# Designing a minibinder against a VanZ-like protein

The target is a VanZ-like domain-containing protein from Chloroflexota.

Target sequence: MVHRTATALLFRRWLPLLFWMAAIFFMSNQPSEILPIYGSWDWVVKKGAHFLAYALLAVLAFRVTREGPRPYLTAFFIAVAYAISDEIHQLFVDGRHGTAVDVMIDSLGALAALWLIHRKQITTNWERNR

Starting binder sequence: PEPPPEELMMKYVSQLFSTLVELIDIAIDYIDEEDEREDDDDDDDDDEEEEEEEEEEVNALIMALIFRIMADMFQIPALQ

Structure prediction before any mutation:
């Protein structure tokens, strides 16, 4: 009943996922309303960071869900659920007015990453079958 | 003694985004490598050990790049 390689691989994939989730939470816990103004680029920088952060989150989640059923759907759900919970948390900490725009950008980031994974797996399968 | 100019701040942001994109690309590429291991015909125990070593190396690389991203982010917010 011991020495299960599958169990060890599952735990190893959880470490990067959980670590990145903690990093997102830590950065979200910073006072966002008094963050520095990046001049003309402030909006772009903050929205780009949301997009890329949740793109990475979706990839790390897919590494965990790929051994289970419906890996793309489960990974996307994890990313979106985390984005929503992060916005709810911000409502309690940062003055009660989160933005649905952030959840939309986070969801788009996750979707883009999962689409890239799908594209690469289709291409690899075609080349191997030939 | 002056605050960083907007151009210097955008350079730091660009480096941060580049590191993040690189990490995403590396993590996606690993997914393809795992699928390739099932086609090995050697039937040796070395294949199983090699697969575990690659997983550990990829996880370590991912964790290292995440640490790098966090360090870069601290440099940018410190302008507050």
């Amino acid at each position: 009943m011991v020495h299960r390689t599958a169990t060890a691989l599952l735990f190893r994939r959880w470490l990067p996922l959980l670590f990145w989730m903690a990093a997102i939470f830590f950065m979200s816990n910073q006072p966002s309303e008094i963050l520095p103004i990046y001049g003309s680029w402030d909006w772009v920088v903050k929205k780009g960071a949301h997009f890329l952060a949740y793109a990475l989150l979706a990839v790390l989640a897919f590494r965990v869900t790929r051994e289970g059923p419906r890996p793309y759907l489960t990974a996307f759900f994890i990313a979106v659920a985390y984005a929503i919970s992060d916005e709810i948390h911000q409502l309690f900490v940062d003055g009660r007015h989160g933005t649905a725009v952030d959840v939309m950008i986070d969801s788009l980031g996750a979707l883009a990453a999962l689409w890239l994974i799908h594209r690469k797996q289709i291409t690899t399968n075609w080349e191997r079958n030939r | 003694p002056e605050p960083p100019p907007e151009e210097l701040m955008m350079k730091y942001v660009s480096q941060l985004f580049s590191t993040l994109v690189e990490l995403i690309d590396i993590a996606i590429d690993y997914i393809d490598e795992e699928d390739e291991r099932e086609d090995d015909d050697d039937d040796d125990d070395d294949d199983e050990e090699e697969e575990e070593e690659e997983e550990e190396e990829v996880n370590a690389l991912i964790m290292a790049l995440i640490f790098r991203i966090m360090a870069d982010m601290f440099q940018i917010p410190a302008l507050q």

All structures and shifts in binding here are computed, not measured.

## Mutant 1

Is the binder worse with I31V + D32E + E55R + N59S than the parent sequence, here the starting design?

Prediction: Yes, it binds worse, so the parent stays. No reliable pose emerges. In the parent's first helix, I31 packs against target F62, R63, R66 and I117, and D32 against K120. In its second, E55 forms salt bridges with target R13 and R63, and N59 hydrogen-bonds to R12's backbone and R63. Arginine at 55 plausibly repels this positive patch.

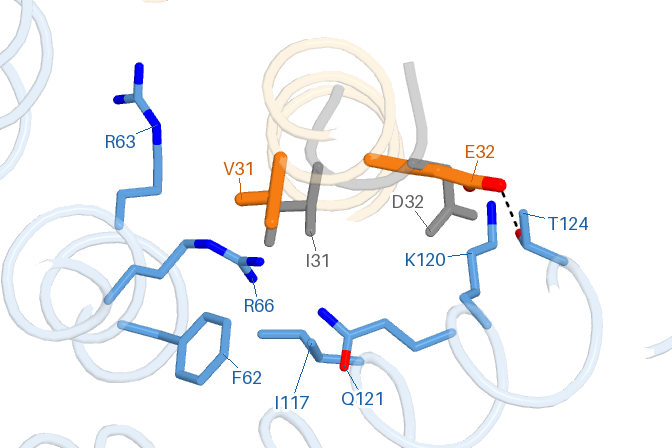
I31V + D32E near target F62, R63 and K120, with old side chains gray, new ones orange and target residues blue. Each close-up shows one of several predicted models, with close polar atoms joined by dashes; the text counts only contacts that most of the models share.

## Mutant 2

What happens to binding with M63Y + I66T + M73F?

Prediction: It probably improves, and this becomes the parent sequence. Along the second helix, Y63 keeps methionine's contacts with target P16 and F19 and adds L15. T66 still meets target F19 and W20, and F73 still meets M27. Aromatic rings may cover this nonpolar surface more fully, though no change is tested alone.

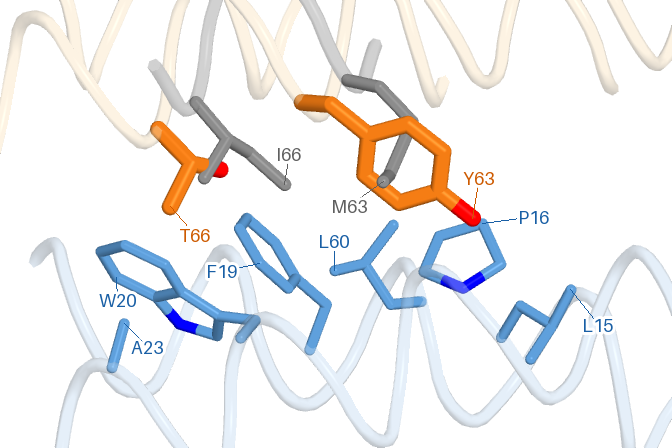
M63Y + I66T beside target L15, P16, F19 and W20.

## Mutant 3

Does the binder bind better with F67V + F73S + A78Q?

Prediction: No, worse, and the parent is kept. Binder positions 67, 73 and 78 still touch target F19, M27 and D42, respectively. Replacing two rings with small side chains likely buries less nonpolar surface, and the binder's tail loses contacts with target I34 and I37.

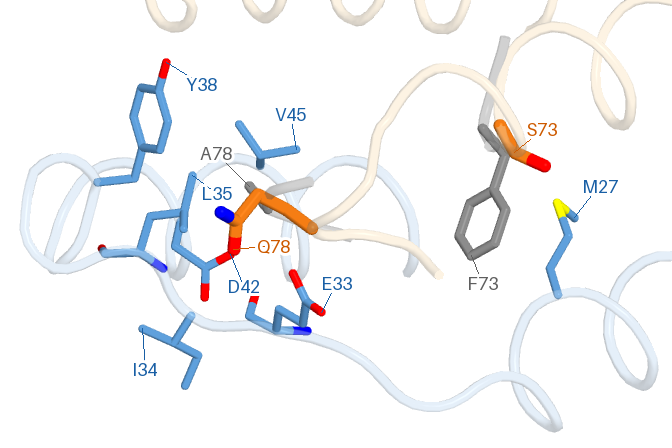
A78Q + F73S with target M27, Y38 and D42.

## Mutant 4

Is I24V + E56L + I62T a worse binder than the parent sequence?

Prediction: Yes, far worse, with no dependable pose. In the parent, I24 packs against target L52, A55 and L56, I62 touches P16, and E56 pairs with R12. Trimming two hydrophobic side chains and removing a salt bridge could each contribute.

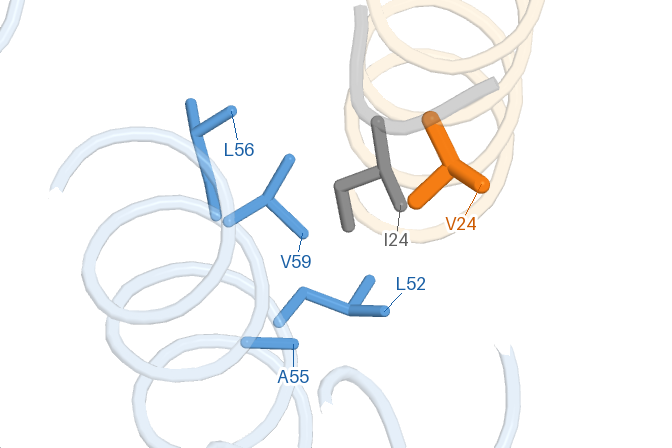
I24V, overlaid on the parent's pose, near target L52, A55 and L56.

## Mutant 5

How does binding respond to E34I + D35Q + D40E?

Prediction: It probably improves, giving a new parent. Late in the first helix, I34 trades salt bridges with target R13 and R66 for packing against R66. Q35 hydrogen-bonds to that arginine instead of pairing by charge, while E40, like D40, makes no lasting contact. Binder E38 gains a salt bridge with R66, which may compensate.

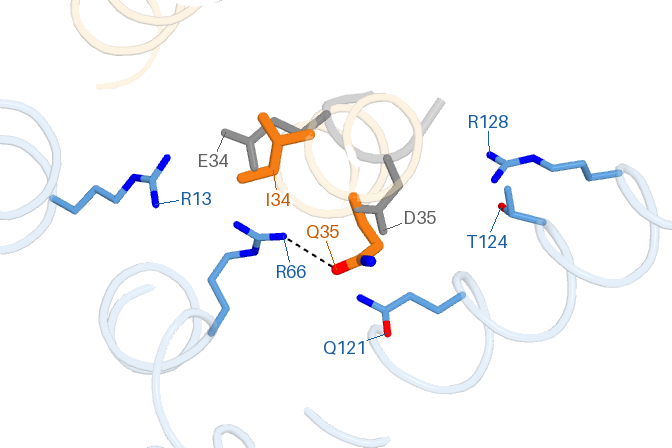
D35Q + E34I near target R13, R66 and Q121.

## Mutant 6

Does F17V + E55K + Y63H bind the target better?

Prediction: No, far worse, and no pose is trustworthy. The parent's F17 lies across target V45, G48, A49 and L52, a span valine probably cannot cover. Lysine at 55 reverses the charge facing target R13 and R63, and histidine offers P16 and F19 a smaller, more polar ring.

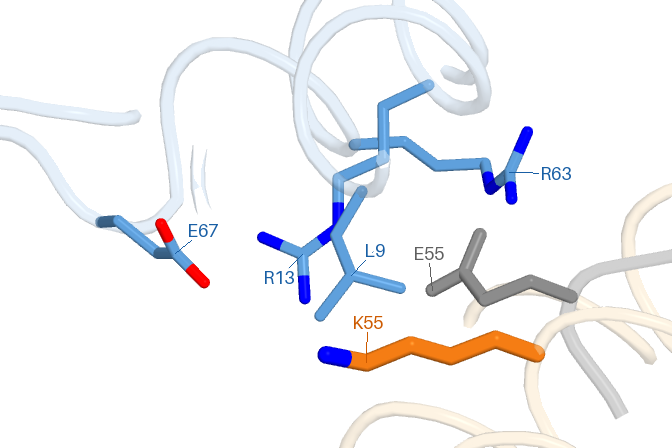
E55K with target L9, R13 and R63.

## Mutant 7

Is the binder worse after P3E + E36Q + P77Q?

Prediction: No, it binds about the same, and the parent stays. Both prolines, in the binder's terminal loops, give up contact with target I37. Q77 grazes target Q30 and P31, and Q36 only brushes T124, which E36 packed against. These peripheral contacts seem dispensable.

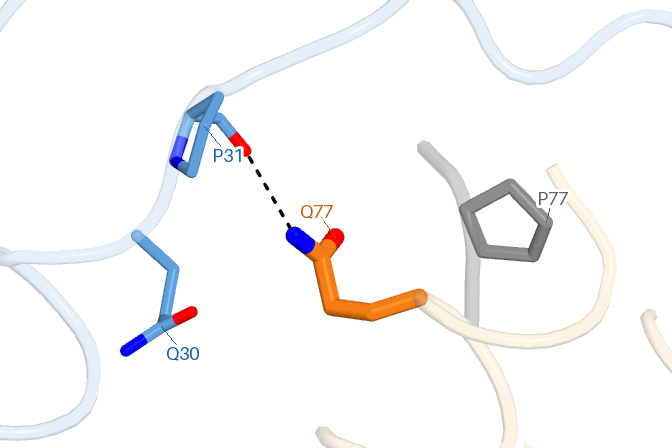
P77Q near target Q30 and P31, with the parent overlaid on the mutant's pose.

## Mutant 8

What happens to binding with P3A + A27K + D29E?

Prediction: It probably deteriorates sharply, and the pose is uncertain. The parent's P3 touches target I37, and D29 pairs with K120, a charge match glutamate could preserve. Suspicion falls on binder A27, which skims target V59 and may leave no room for a long, charged lysine.

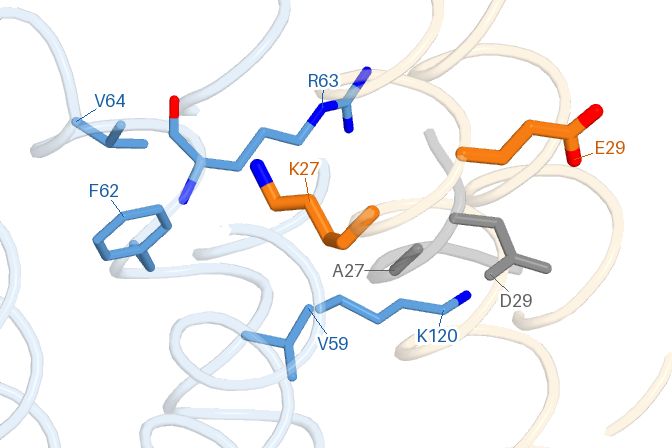
A27K + D29E, overlaid on the parent's pose, near target V59, R63 and K120.

## Mutant 9

Does the binder bind better with D39F + F73L + I76V?

Prediction: No, far worse. F39 loses aspartate's salt bridge with target R128 and hardly reaches it. L73 still touches target M27, while V76 loses a marginal contact with V45. Binder Q35 also loses its hydrogen bond to target R66, but these modest differences do not clearly explain so large a drop.

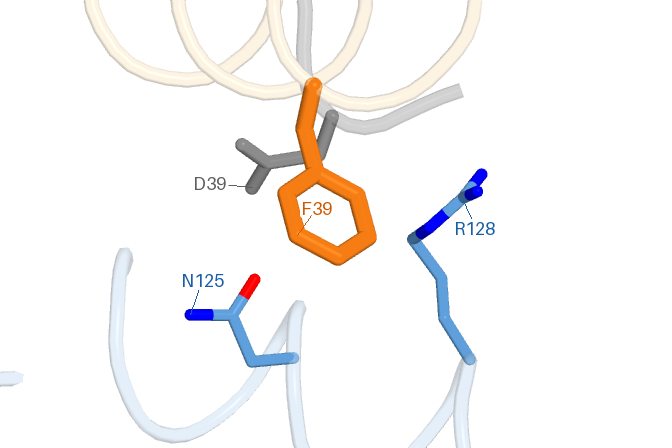
D39F beside target N125 and R128.

## Mutant 10

Is I28M + E55W + M70R + P77Y worse than the parent sequence?

Prediction: Yes, far worse, with no credible pose. The parent's I28 nestles among target V59, L116, I117 and K120, M70 meets A23 and F26, and P77 touches I37. Tryptophan cannot reproduce E55's salt bridges, and arginine at 70 would bring charge to a nonpolar surface. Either may hurt.

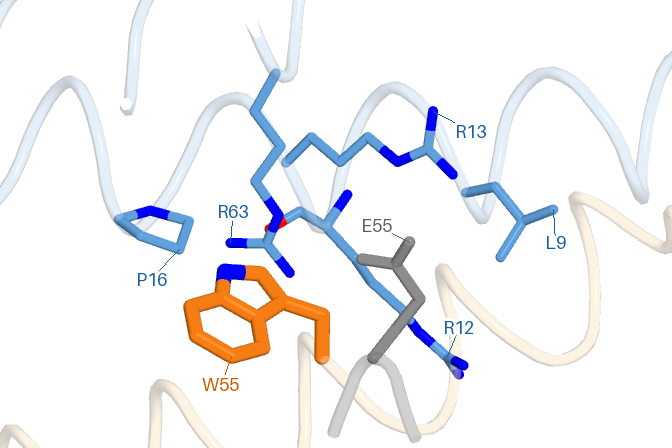
E55W, overlaid on the parent's pose, near target R12, R13 and R63.

## Mutant 11

How does binding respond to M10I + E55Y + I62W?

Prediction: It probably deteriorates greatly. I10, in the first helix, retains little of methionine's contact with target W41, while W62 still meets P16. Y55 rests against target R12 instead of pairing with R13 and R63, and binder E56 loses its salt bridge to R12. Weaker charge pairing is a likely cause.

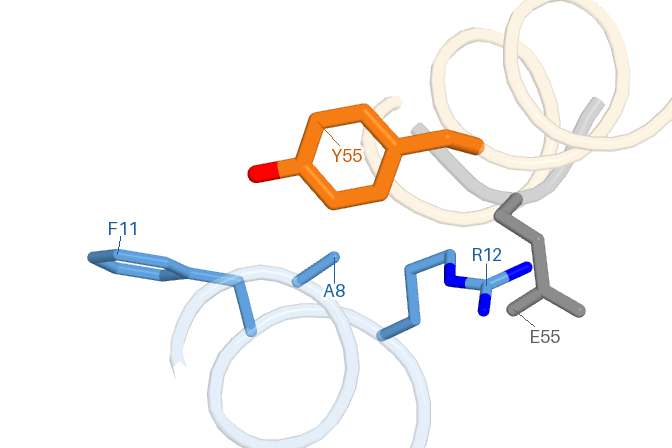
E55Y near target A8, F11 and R12, with the parent overlaid on the mutant's pose.

## Mutant 12

Does M10F + F17D + L23A bind the target better?

Prediction: No, far worse. In the first helix, F10 and A23 keep the contacts with target W41 and L56. D17 touches only target L52, losing V45, G48 and A49. A short, charged side chain on this hydrophobic patch is the likeliest liability.

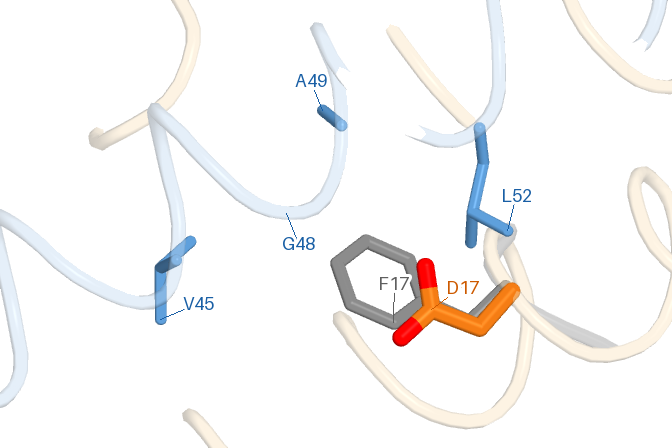
F17D with target V45, G48, A49 and L52.

## Mutant 13

Is the binder worse after P4R + L20I + E40V + F73Y?

Prediction: Yes, it binds worse. R4 loses proline's backbone hydrogen bond to target Y38, I20 keeps L52 but loses W20, and V40 just grazes R128. Y73 adds hydrogen bonds to target R96 and M27's backbone, which apparently do not offset the losses.

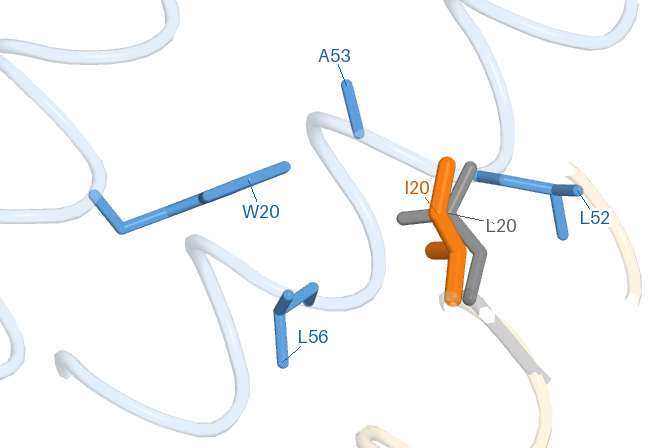
L20I among target W20, L52 and L56.

## Mutant 14

What happens to binding with P4E + M9P + E52V + F74P?

Prediction: It probably deteriorates. E4 loses the backbone hydrogen bond to target Y38, and P9 scarcely touches that ring. V52 exchanges a salt bridge with target R12 for packing on L9 and R12, while P74 abandons F26 and Q30. The new prolines may also disturb both binder helices.

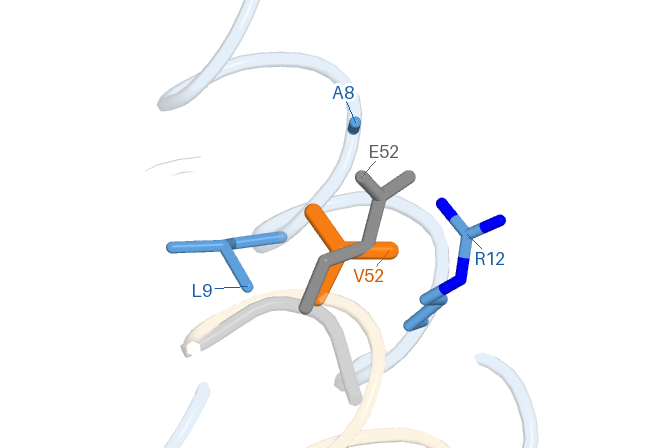
E52V beside target A8, L9 and R12.

## Mutant 15

Does the binder bind better with V21I + D39A + V58L + M70L?

Prediction: Yes, better, and this becomes the parent sequence. I21 stays against target L52, L58 packs on R63 where valine hardly reached, and L70 shifts from A23 and F26 to M27. Closer packing may explain the gain. A39 touches target R128 without a salt bridge, so losing that pair is unlikely to explain mutant 9 by itself.

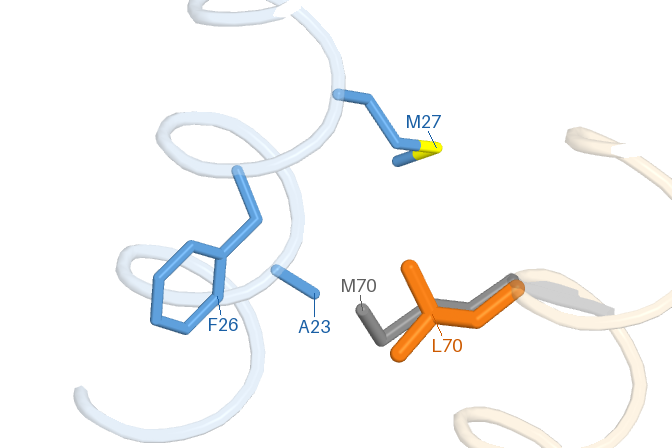
M70L with target A23, F26 and M27.

## Mutant 16

Is L16F + E36Q + D72L worse than the parent sequence?

Prediction: No, about the same, so the parent stays. F16 gains contact with target A49, Q36 still meets T124, and binder position 72 remains off the interface. Lost contacts elsewhere, with target I37, Y38 and A55, may cancel any gain.

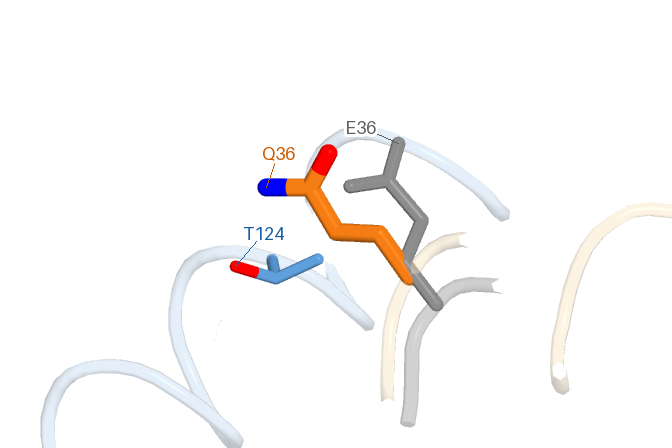
E36Q beside target T124.

## Mutant 17

How does binding respond to D29S + E55Q + I69Y?

Prediction: It probably deteriorates steeply. Y69 keeps target W20 and adds M27. S29 loses the salt bridge to target K120, although binder D32 takes one up. Q55 retains target L9 but loses both arginine partners. Since glutamine resembles glutamate in size, the missing charge is a plausible cause.

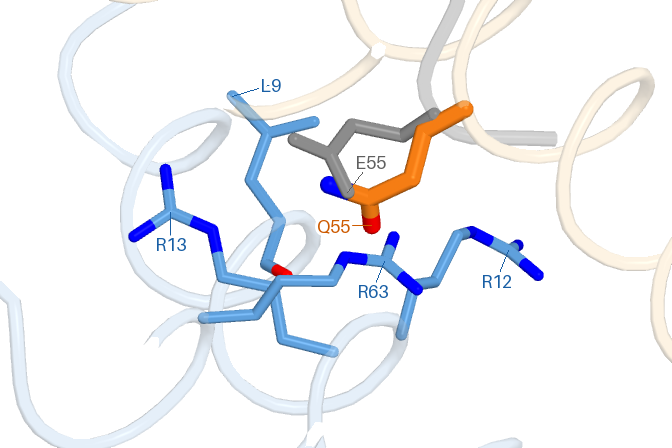
E55Q near target L9, R13 and R63.

## The best predicted design

Mutant 15, which also carries the changes of mutants 2 and 5, is predicted to bind far better than the starting design.

Final sequence: PEPPPEELMMKYVSQLFSTLIELIDIAIDYIDEIQEREAEDDDDDDDEEEEEEEEEELNALIYALTFRILADFFQIPALQ

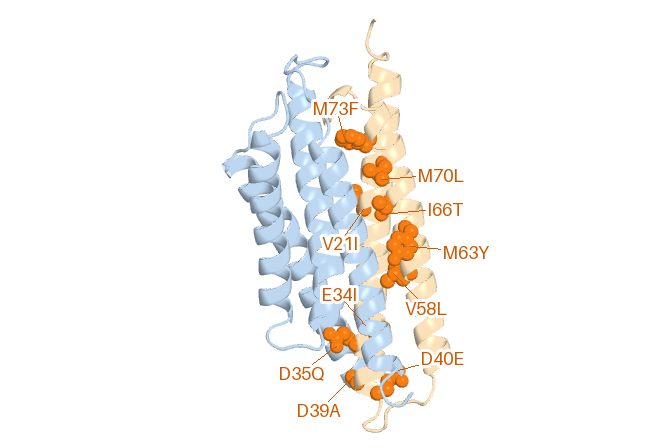
The final complex, with the target pale blue, the binder pale orange and side chains that differ from the start as orange spheres.

## What this target wants

The predictions favor two helices with broad hydrophobic faces, although changes always came in groups, so individual roles are inferred. On the first helix, they favor a large nonpolar residue at 17 against target V45 to L52, with aliphatic L20, I24, I28 and I31 continuing toward target L56, V59 and I117. On the second, they favor aromatic Y63, F67 and F73 and aliphatic I62 and L70 along target P16, F19 and M27.

They also favor acidic residues at binder positions 52, 55 and 56, facing target R12, R13 and R63. Every mutant replacing E55 is predicted to bind worse. By contrast, binder positions 34, 35, 36 and 39 tolerate losing their charge.

The predictions argue against shrinking the main hydrophobic side chains, placing charges at 17, 27 or 70, and putting prolines inside the helices.